Researcher: The site on our target, a gammaproteobacterial maltose O-acetyltransferase, is a helical surface where oily and aromatic side chains sit among arginines and lysines. A binder has to cover the greasy patch while accommodating the charges around it.

The target is: MMKKIKDFIQIQLRQRLLSFNVWYLNRFFGTHIDSTARISLKAKIDKRNGDGIYIGEGTYVAFGVAILAHDMCRHLKADVRIGKNCHIGCNSLILPGVTIGDSCIVAAGAVVTKDVPPNTLVAGNPAVVKKEGIQLNRLGIFPKDSLQ

The starting minibinder, with 73 residues, is: NRRFSRALERKIEEADEKLDQIDDEDDEEDVEAVREFLELIKEIARESDDDDPEVDDELNKQASIILAVLRQL

Computed backbone of the complex, before any changes:
């Protein structure tokens, strides 16, 4: 098989796999994930309150992210809502009850304990605001002009 | 009832056999994508209720795509 044909098949296969994963999460855990979101197969989605997990269009959830929508220590369910065009960085942790607005970046390894306003970059443990007024395209990618 | 149809079971078995015959050093990225895809199909099959034909139908579609890719490899 020519290299160009193999590269095209690999890209199409990976995109199909990620779309299938969204279907799987919604179908089996009752999550409310937009079909255009991309969720890493290595992300951990809370099975005990999947119905309380909302992820908007164009949001990217990287590997090792944990989205927790219940507090076992207090026996409470608390929904997690993530807006549109966010980038949820790898190995970050989203605690129960958190709402993340549209166009947000959660830096890798961040622990999000409180709501994140739209257009905001947060980082650290606990996560704190590092930058405001950011604008993101699909999959949480900066527009070319905003990278200044 | 079975957890998945005989047709799905045969496709999974064929995909496993074809994957076992592939040298790990050849087409590694393509093979890894197929392995991940097949493992997800198997996990869903293990987690599904036996009497959900919609899930069985969806898994059969995905397994057929995997086999088409493997036959090109």
């Amino acid at each position: 098989m020519m290299k160009k044909i193999k590269d095209f098949i690999q890209i199409q296969l990976r995109q199909r796999l990620l779309s299938f994963n969204v279907w799987y999460l919604n179908r089996f855990f009752g999550t409310h994930i937009d079909s255009t979101a991309r969720i890493s197969l290595k992300a951990k989605i809370d099975k005990r309150n999947g119905d309380g997990i909302y992820i908007g269009e164009g949001t990217y959830v990287a590997f090792g992210v944990a989205i927790l929508a219940h507090d076992m220590c207090r026996h409470l369910k608390a929904d997690v809502r993530i807006g549109k065009n966010c980038h949820i960085g790898c190995n970050s942790l989203i605690l129960p009850g958190v709402t993340i607005g549209d166009s947000c970046i959660v830096a890798a390894g961040a622990v999000v304990t409180k709501d994140v306003p739209p257009n905001t970059l947060v980082a650290g443990n606990p996560a704190v605001v590092k930058k405001e007024g950011i604008q993101l395209n699909r999959l949480g990618i900066f527009p070319k002009d905003s990278l200044q | 009832n079975r957890r998945f149809s005989r047709a799905l079971e045969r496709k999974i078995e064929e995909a496993d056999e074809k994957l076992d015959q592939i040298d790990d050093e050849d087409d590694e990225e393509d093979v890894e994508a197929v392995r991940e895809f097949l493992e997800l199909i198997k996990e869903i099959a293990r987690e599904s209720d036996d009497d959900d034909p919609e899930v069985d139908d969806e898994l059969n579609k995905q397994a057929s795509i995997i086999l088409a890719v493997l036959r090109q490899l």

Modeller: All structures and binding effects here are computed, not measured, and may be mistaken. The binder presents its second and third helices to the target. Each round makes swaps in the template, the best binder so far, and is judged against it.

Researcher: First is E47D+V55T. E47, in helix 2, hydrogen-bonds to target Y24, and V55, in helix 3, rests on target F28. Does the binder become less sticky?

Modeller: No, it is predicted to be about equally sticky, and the template stays. The shorter D47 hardly reaches Y24, while T55, shaped like valine, still meets F28. That hydrogen bond looks dispensable.

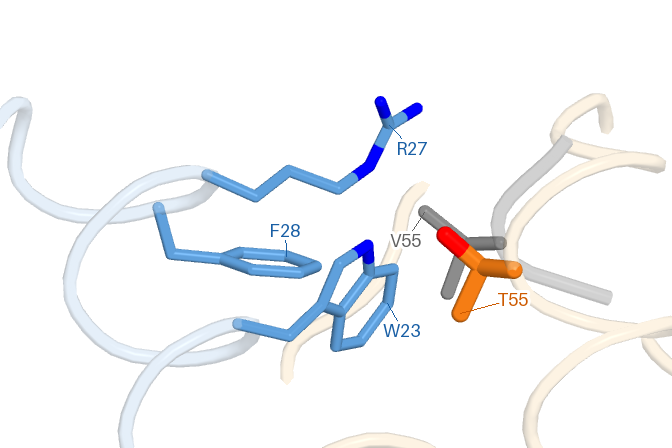
V55T near target W23, R27 and F28, with the old side chain in gray, the new in orange and the target's residues in blue. These views use one predicted model apiece and draw its polar contacts as dashes; only those that persist from model to model count as bonds in the text.

Researcher: E36, in helix 2, forms a salt bridge with target R14. Is E36V enhancing, neutral or detrimental?

Modeller: Detrimental in the prediction, so it is dropped. The variant has no reliable placement on the target. Valine may be too short to offer anything in exchange for the lost charge pair.

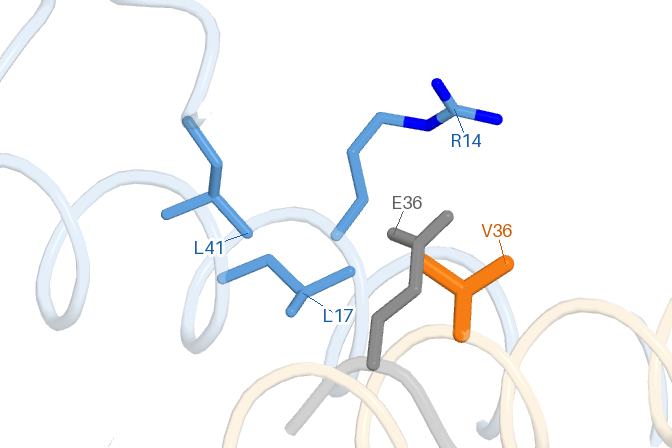
E36V with target R14, L17 and L41.

Researcher: Q72, late in helix 3, has no lasting contact with the target. Would Q72D disrupt binding?

Modeller: Yes, predicted binding suffers, and Q72 stays. The arrangement of the complex becomes uncertain, which the contacts don't explain.

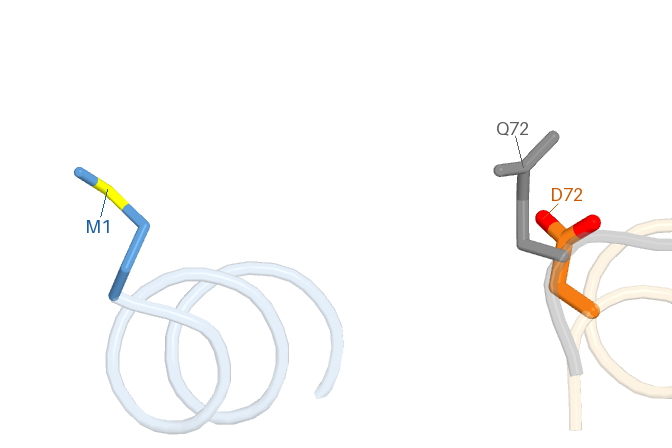
Q72D with target M1.

Researcher: E29, in helix 2, lies against target Q10 and hydrogen-bonds to it, while V55 touches target F28. Any benefit from E29S+V55L?

Modeller: None. The pair is a predicted liability and is discarded. No trustworthy binding mode emerges. Serine may fall short of Q10, or leucine may crowd F28, but the effects can't be separated.

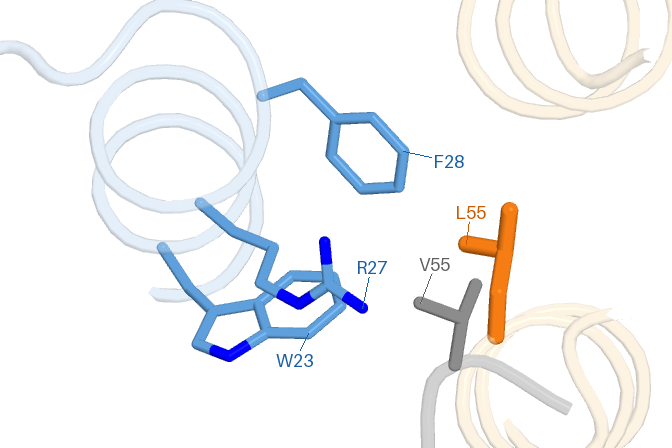
V55L with target W23, R27 and F28.

Researcher: Q62, in helix 3, leans on target F20. Briefly, Q62N and binding?

Modeller: It improves predicted binding and enters the template. N62 keeps the F20 contact and adds a hydrogen bond to target R16, while binder I41 now reaches F20 too. The shorter amide probably lets the helices settle more snugly around that ring.

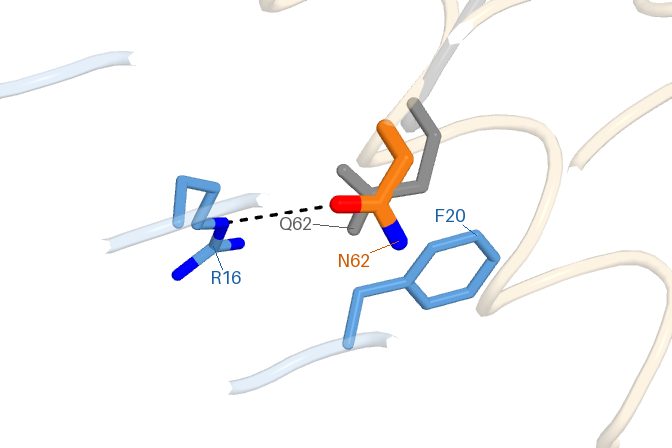
Q62N with target R16 and F20.

Researcher: Binder E58, in helix 3, lies along target F20 and W23. L73, at the binder's tail, makes no steady contact. Does E58D+L73N strengthen the hold?

Modeller: No, predicted binding gets much weaker, and the template stands. The model can't place this variant with confidence. Aspartate may offer the rings too little carbon while bringing its charge close, though L73N could also be responsible.

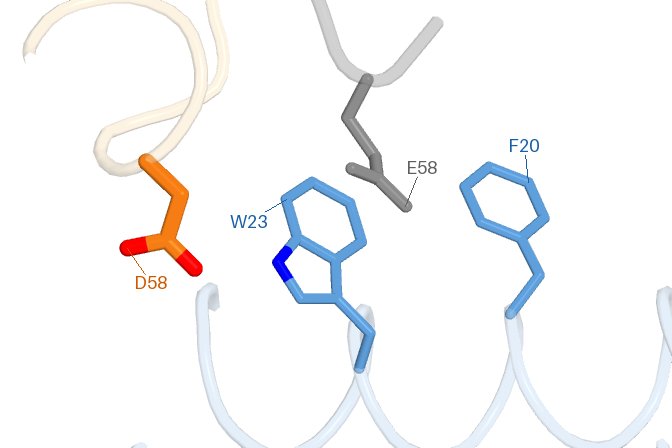
E58D with target F20 and W23, the two designs superimposed.

Researcher: I66, in helix 3, has no regular partner on the target. With I66V, is the binder less sticky?

Modeller: No, it is predicted to be stickier, and V66 is carried forward. Valine has no steady target contact either, so the interface doesn't explain the gain. A change in the binder's own packing is one possibility.

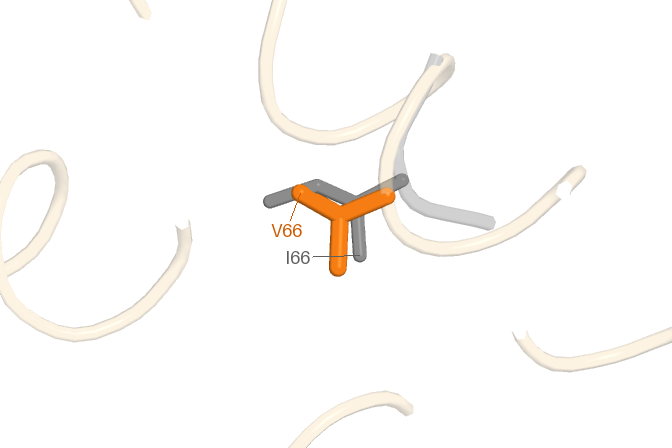
I66V, with no target residue close enough to draw.

Researcher: E47 hydrogen-bonds to target Y24, and S48, in the following loop, touches target F28. How would you classify E47I+S48A?

Modeller: Enhancing, by prediction, and both join the template. I47 and A48 both sit against F28, while the hydrogen bonds to Y24 from binder positions 47 and 43 disappear. A nonpolar cover for F28 seems worth more than those bonds, though neither swap can claim the credit alone.

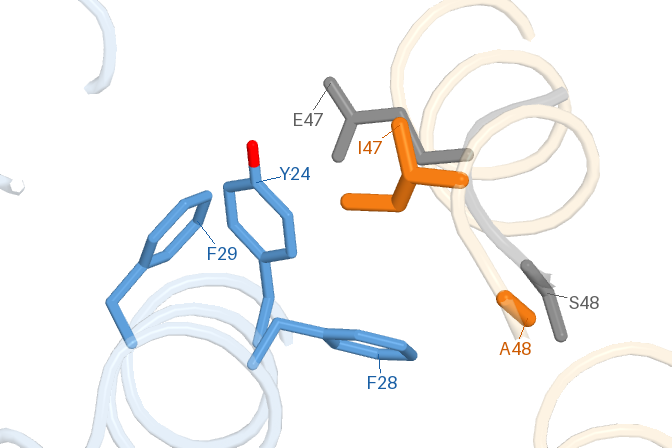
E47I+S48A with target Y24, F28 and F29.

Researcher: Binder D52, in that loop, and E54, in helix 3, each form a salt bridge with target R27. Would D52N+E54I disrupt binding?

Modeller: Yes, severely in the prediction, so both acids stay. N52 only grazes R27, and I54 has no stable target contact. The arginine likely needs a negative partner, which neither replacement supplies.

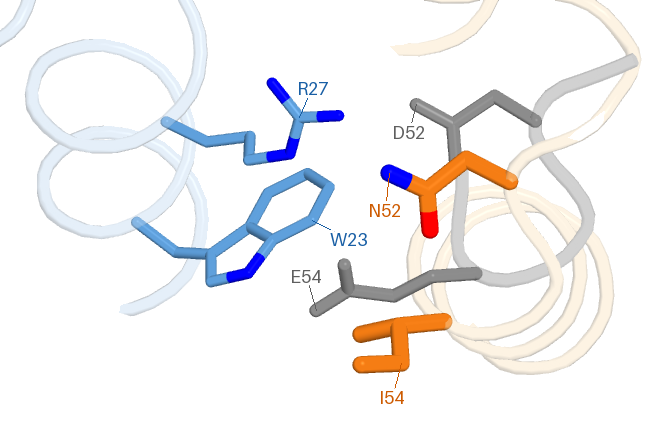
D52N+E54I with target W23 and R27.

Researcher: I41, in helix 2, touches target F20, and E54 pairs with target R27. Any benefit from I41T+E54P?

Modeller: None. It is a large predicted liability and is set aside. There is no dependable docked structure. Threonine puts a hydroxyl by an oily ring, while proline removes a charge and may distort helix 3. Either could hurt.

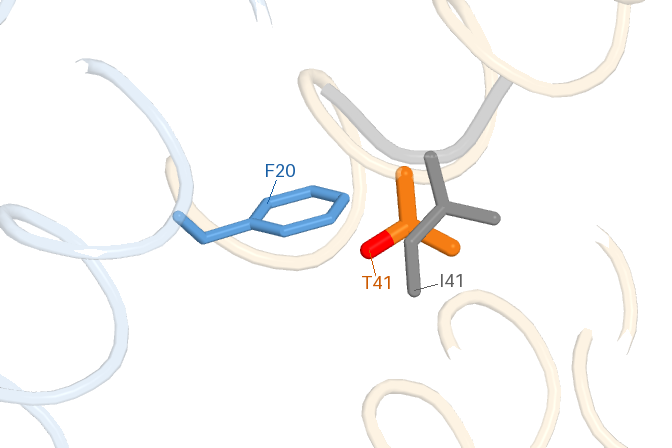
I41T with target F20.

Researcher: F37, in helix 2, spans target L13, R16, L17 and F20. In short, F37V and binding?

Modeller: It impairs predicted binding and isn't kept. The binder shifts to a different position, where V37 touches only L13. A large ring is probably needed to fill the space among those target side chains.

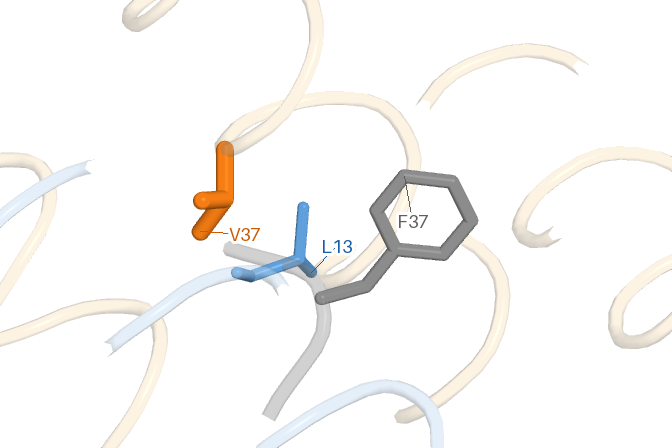
F37V with target L13, the two binders superimposed.

Researcher: Binder E36 still pairs with target R14. Does E36Y strengthen the hold?

Modeller: No, predicted binding stays roughly where it was, and so does the template. Y36 rests on target L17 and L41. That packing plausibly makes up for the salt bridge, which the smaller valine apparently couldn't do.

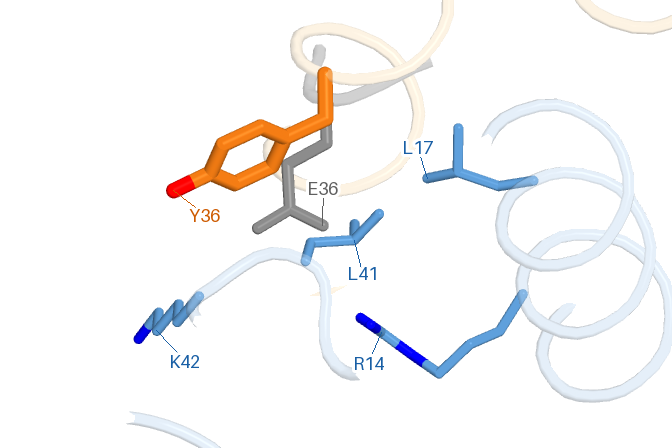
E36Y with target R14, L17, L41 and K42.

Researcher: Binder I41 meets target F20, and binder I47 meets target F28. Does I41E+I47R make the binder less sticky?

Modeller: Yes, far less sticky in the prediction, and both isoleucines remain. No convincing complex appears. Each swap puts a charge beside a phenylalanine, where shedding water is probably costly. Position 47 has accommodated acids before, so I41E is suspect, but it isn't tested alone.

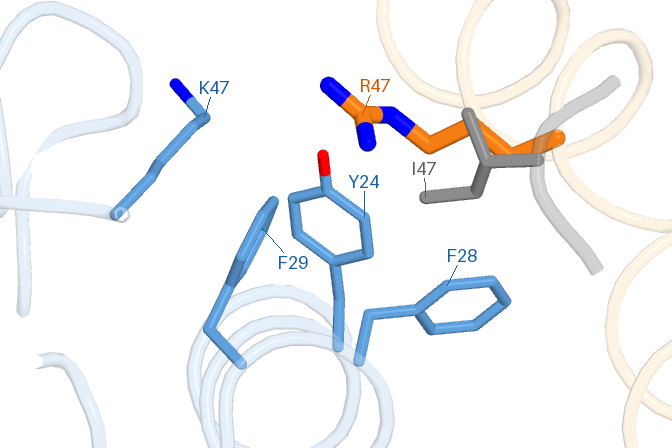
I47R with target Y24, F28, F29 and K47.

Researcher: D27, in the loop before helix 2, forms a salt bridge with target K6. L40, in that helix, sits against target F20, N21 and Y24. Is D27Q+L40A enhancing, neutral or detrimental?

Modeller: Strongly detrimental, as modelled, and it is rejected. Where the binder sits is now unclear. Alanine would probably leave a hollow mid-interface, and glutamine gives up a charge at the edge. Their shares of the loss are unknown.

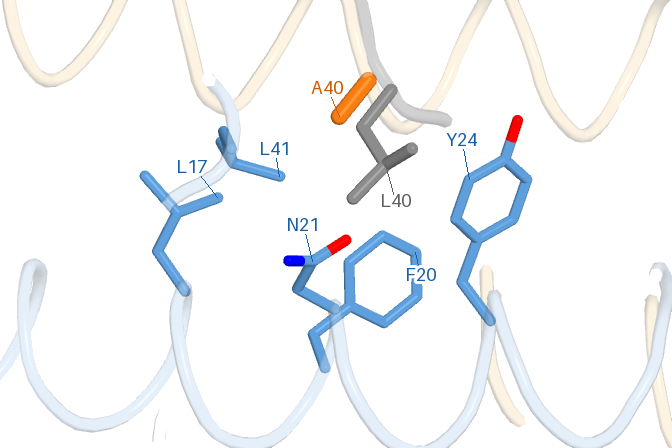
L40A with target L17, F20, N21, Y24 and L41.

Researcher: A33, in helix 2, just brushes target L13, R14 and L17. Binder F37 covers target L13, R16, L17 and F20. Would A33V+F37Y disrupt binding?

Modeller: No, it enhances predicted binding and becomes the template. V33 makes firm contact with L13 and R14, and Y37 keeps all the old ring's partners. Filling a gap while retaining the aromatic is a plausible reason, but only the pair is tested.

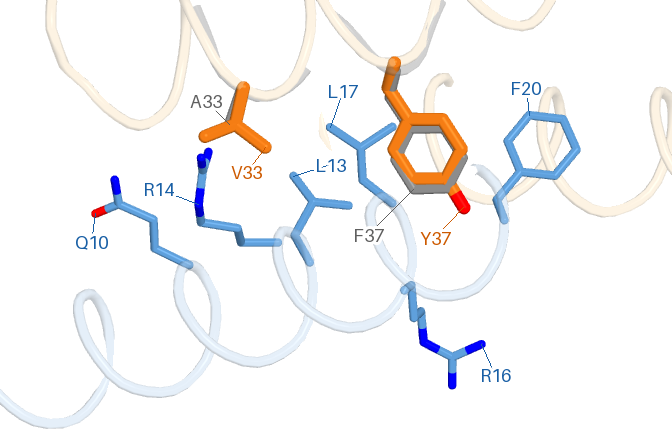
A33V+F37Y with target Q10, L13, R14, R16, L17 and F20.

Researcher: I44, in helix 2, nestles among target F20, Y24 and F28. Any benefit from I44A?

Modeller: No predicted benefit or harm, so I44 stays. A44 loses F20 but keeps Y24 and F28. Binder E43 and I47 pick up Y24, and binder E29 hydrogen-bonds to target Q10, though binder L40 loses target L41. Small adjustments by other residues seem to compensate.

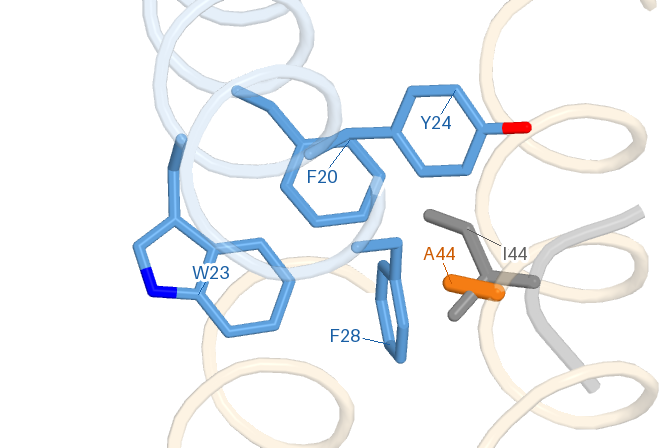
I44A with target F20, W23, Y24 and F28.

Researcher: Binder D52 pairs with target R27, and L59, in helix 3, touches target F20. Briefly, D52A+L59F and binding?

Modeller: It badly impairs predicted binding and is abandoned. A52 scarcely reaches R27, and F59 finds no steady target contact. New contacts from binder D27 to target K6 and binder E43 to target Y24 don't rescue it. The lost charge, an ill-fitting ring, or both may be responsible.

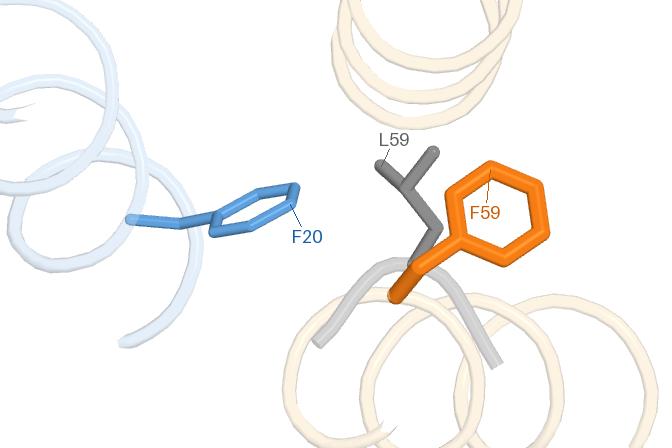
L59F with target F20.

Researcher: In this template, binder E36 forms a salt bridge with target K42, and binder L40 contacts target F20, N21, Y24 and L41. Does E36P+L40Y strengthen the hold?

Modeller: No, predicted binding is far weaker, and neither is adopted. P36 loses steady contact with the target. Y40 keeps leucine's partners and adds a hydrogen bond to N21, while binder D27 gains target K6 and binder V33 gains target Q10. Proline may disturb helix 2 enough to outweigh all this, though tyrosine's bulk isn't cleared of blame.

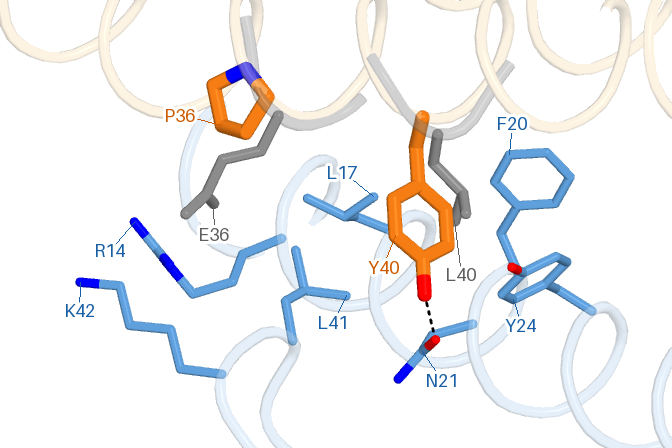
E36P+L40Y with target R14, L17, F20, N21, Y24, L41 and K42.

Researcher: Binder I41 touches target F20, and binder E58 lies along target F20 and W23. With I41V+E58V, does the binder become less sticky?

Modeller: No, it is predicted to be about as sticky, and the template is unchanged. Both valines keep their predecessors' contacts, although binder L59 loses F20. Position 58 seems to contribute through its carbon atoms more than its charge.

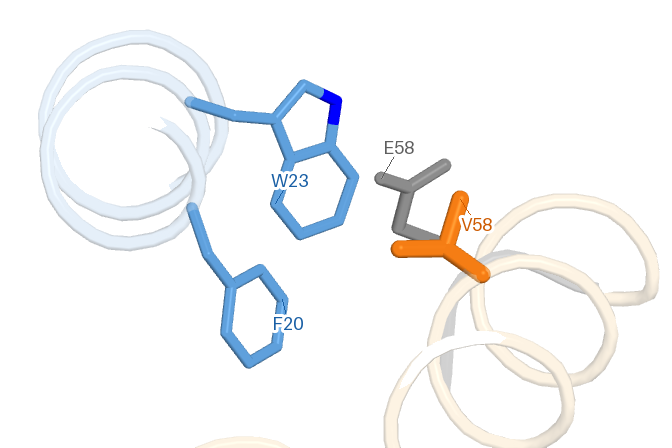
E58V with target F20 and W23.

Researcher: Which design comes out best overall?

Modeller: The one carrying A33V+F37Y+E47I+S48A+Q62N+I66V. It is predicted to bind far better than the start, with a confidently modelled interface.

Its sequence is: NRRFSRALERKIEEADEKLDQIDDEDDEEDVEVVREYLELIKEIARIADDDDPEVDDELNKNASIVLAVLRQL

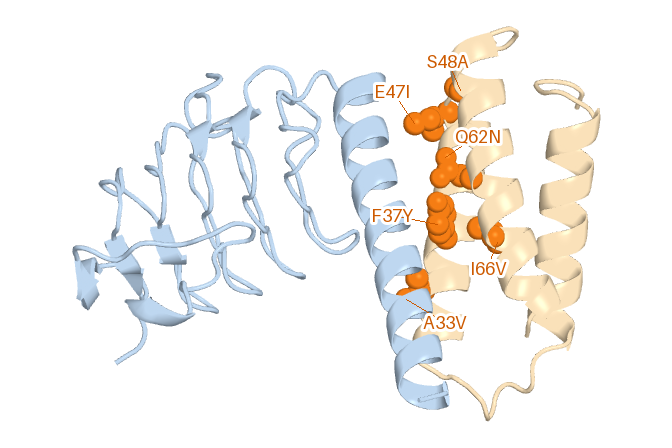
The whole final complex, with the target in pale blue, the binder in pale orange and side chains that differ from the start as orange spheres.

Researcher: What does this target want from a binder?

Modeller: The predictions favor a broad nonpolar face with acids at its rim. Binder position 37 wants an aromatic ring over target L13, R16, L17 and F20, with V33 alongside. Binder L40, I41, E58, L59 and N62 surround target F20. Asparagine does better than glutamine at 62, although its hydrogen bond to R16 is absent from the final model. Binder I44, I47, A48 and V55 cover target F28, and there is leeway for alanine at 44, as there is for valines at 41 and 58.

At the rim, the predictions favor binder acids facing the target's positive charges: D52 at R27, E28 and D30 at K6, and E32 and E36 at K42. Position 36 also accepts a tyrosine long enough to reach nearby leucines.

They argue against a small side chain at 37 or valine at 36. With less certainty, since these swaps come in pairs, they also argue against polar or charged residues at 41, alanine at 40, proline within the helices, and removing the acids that face target R27.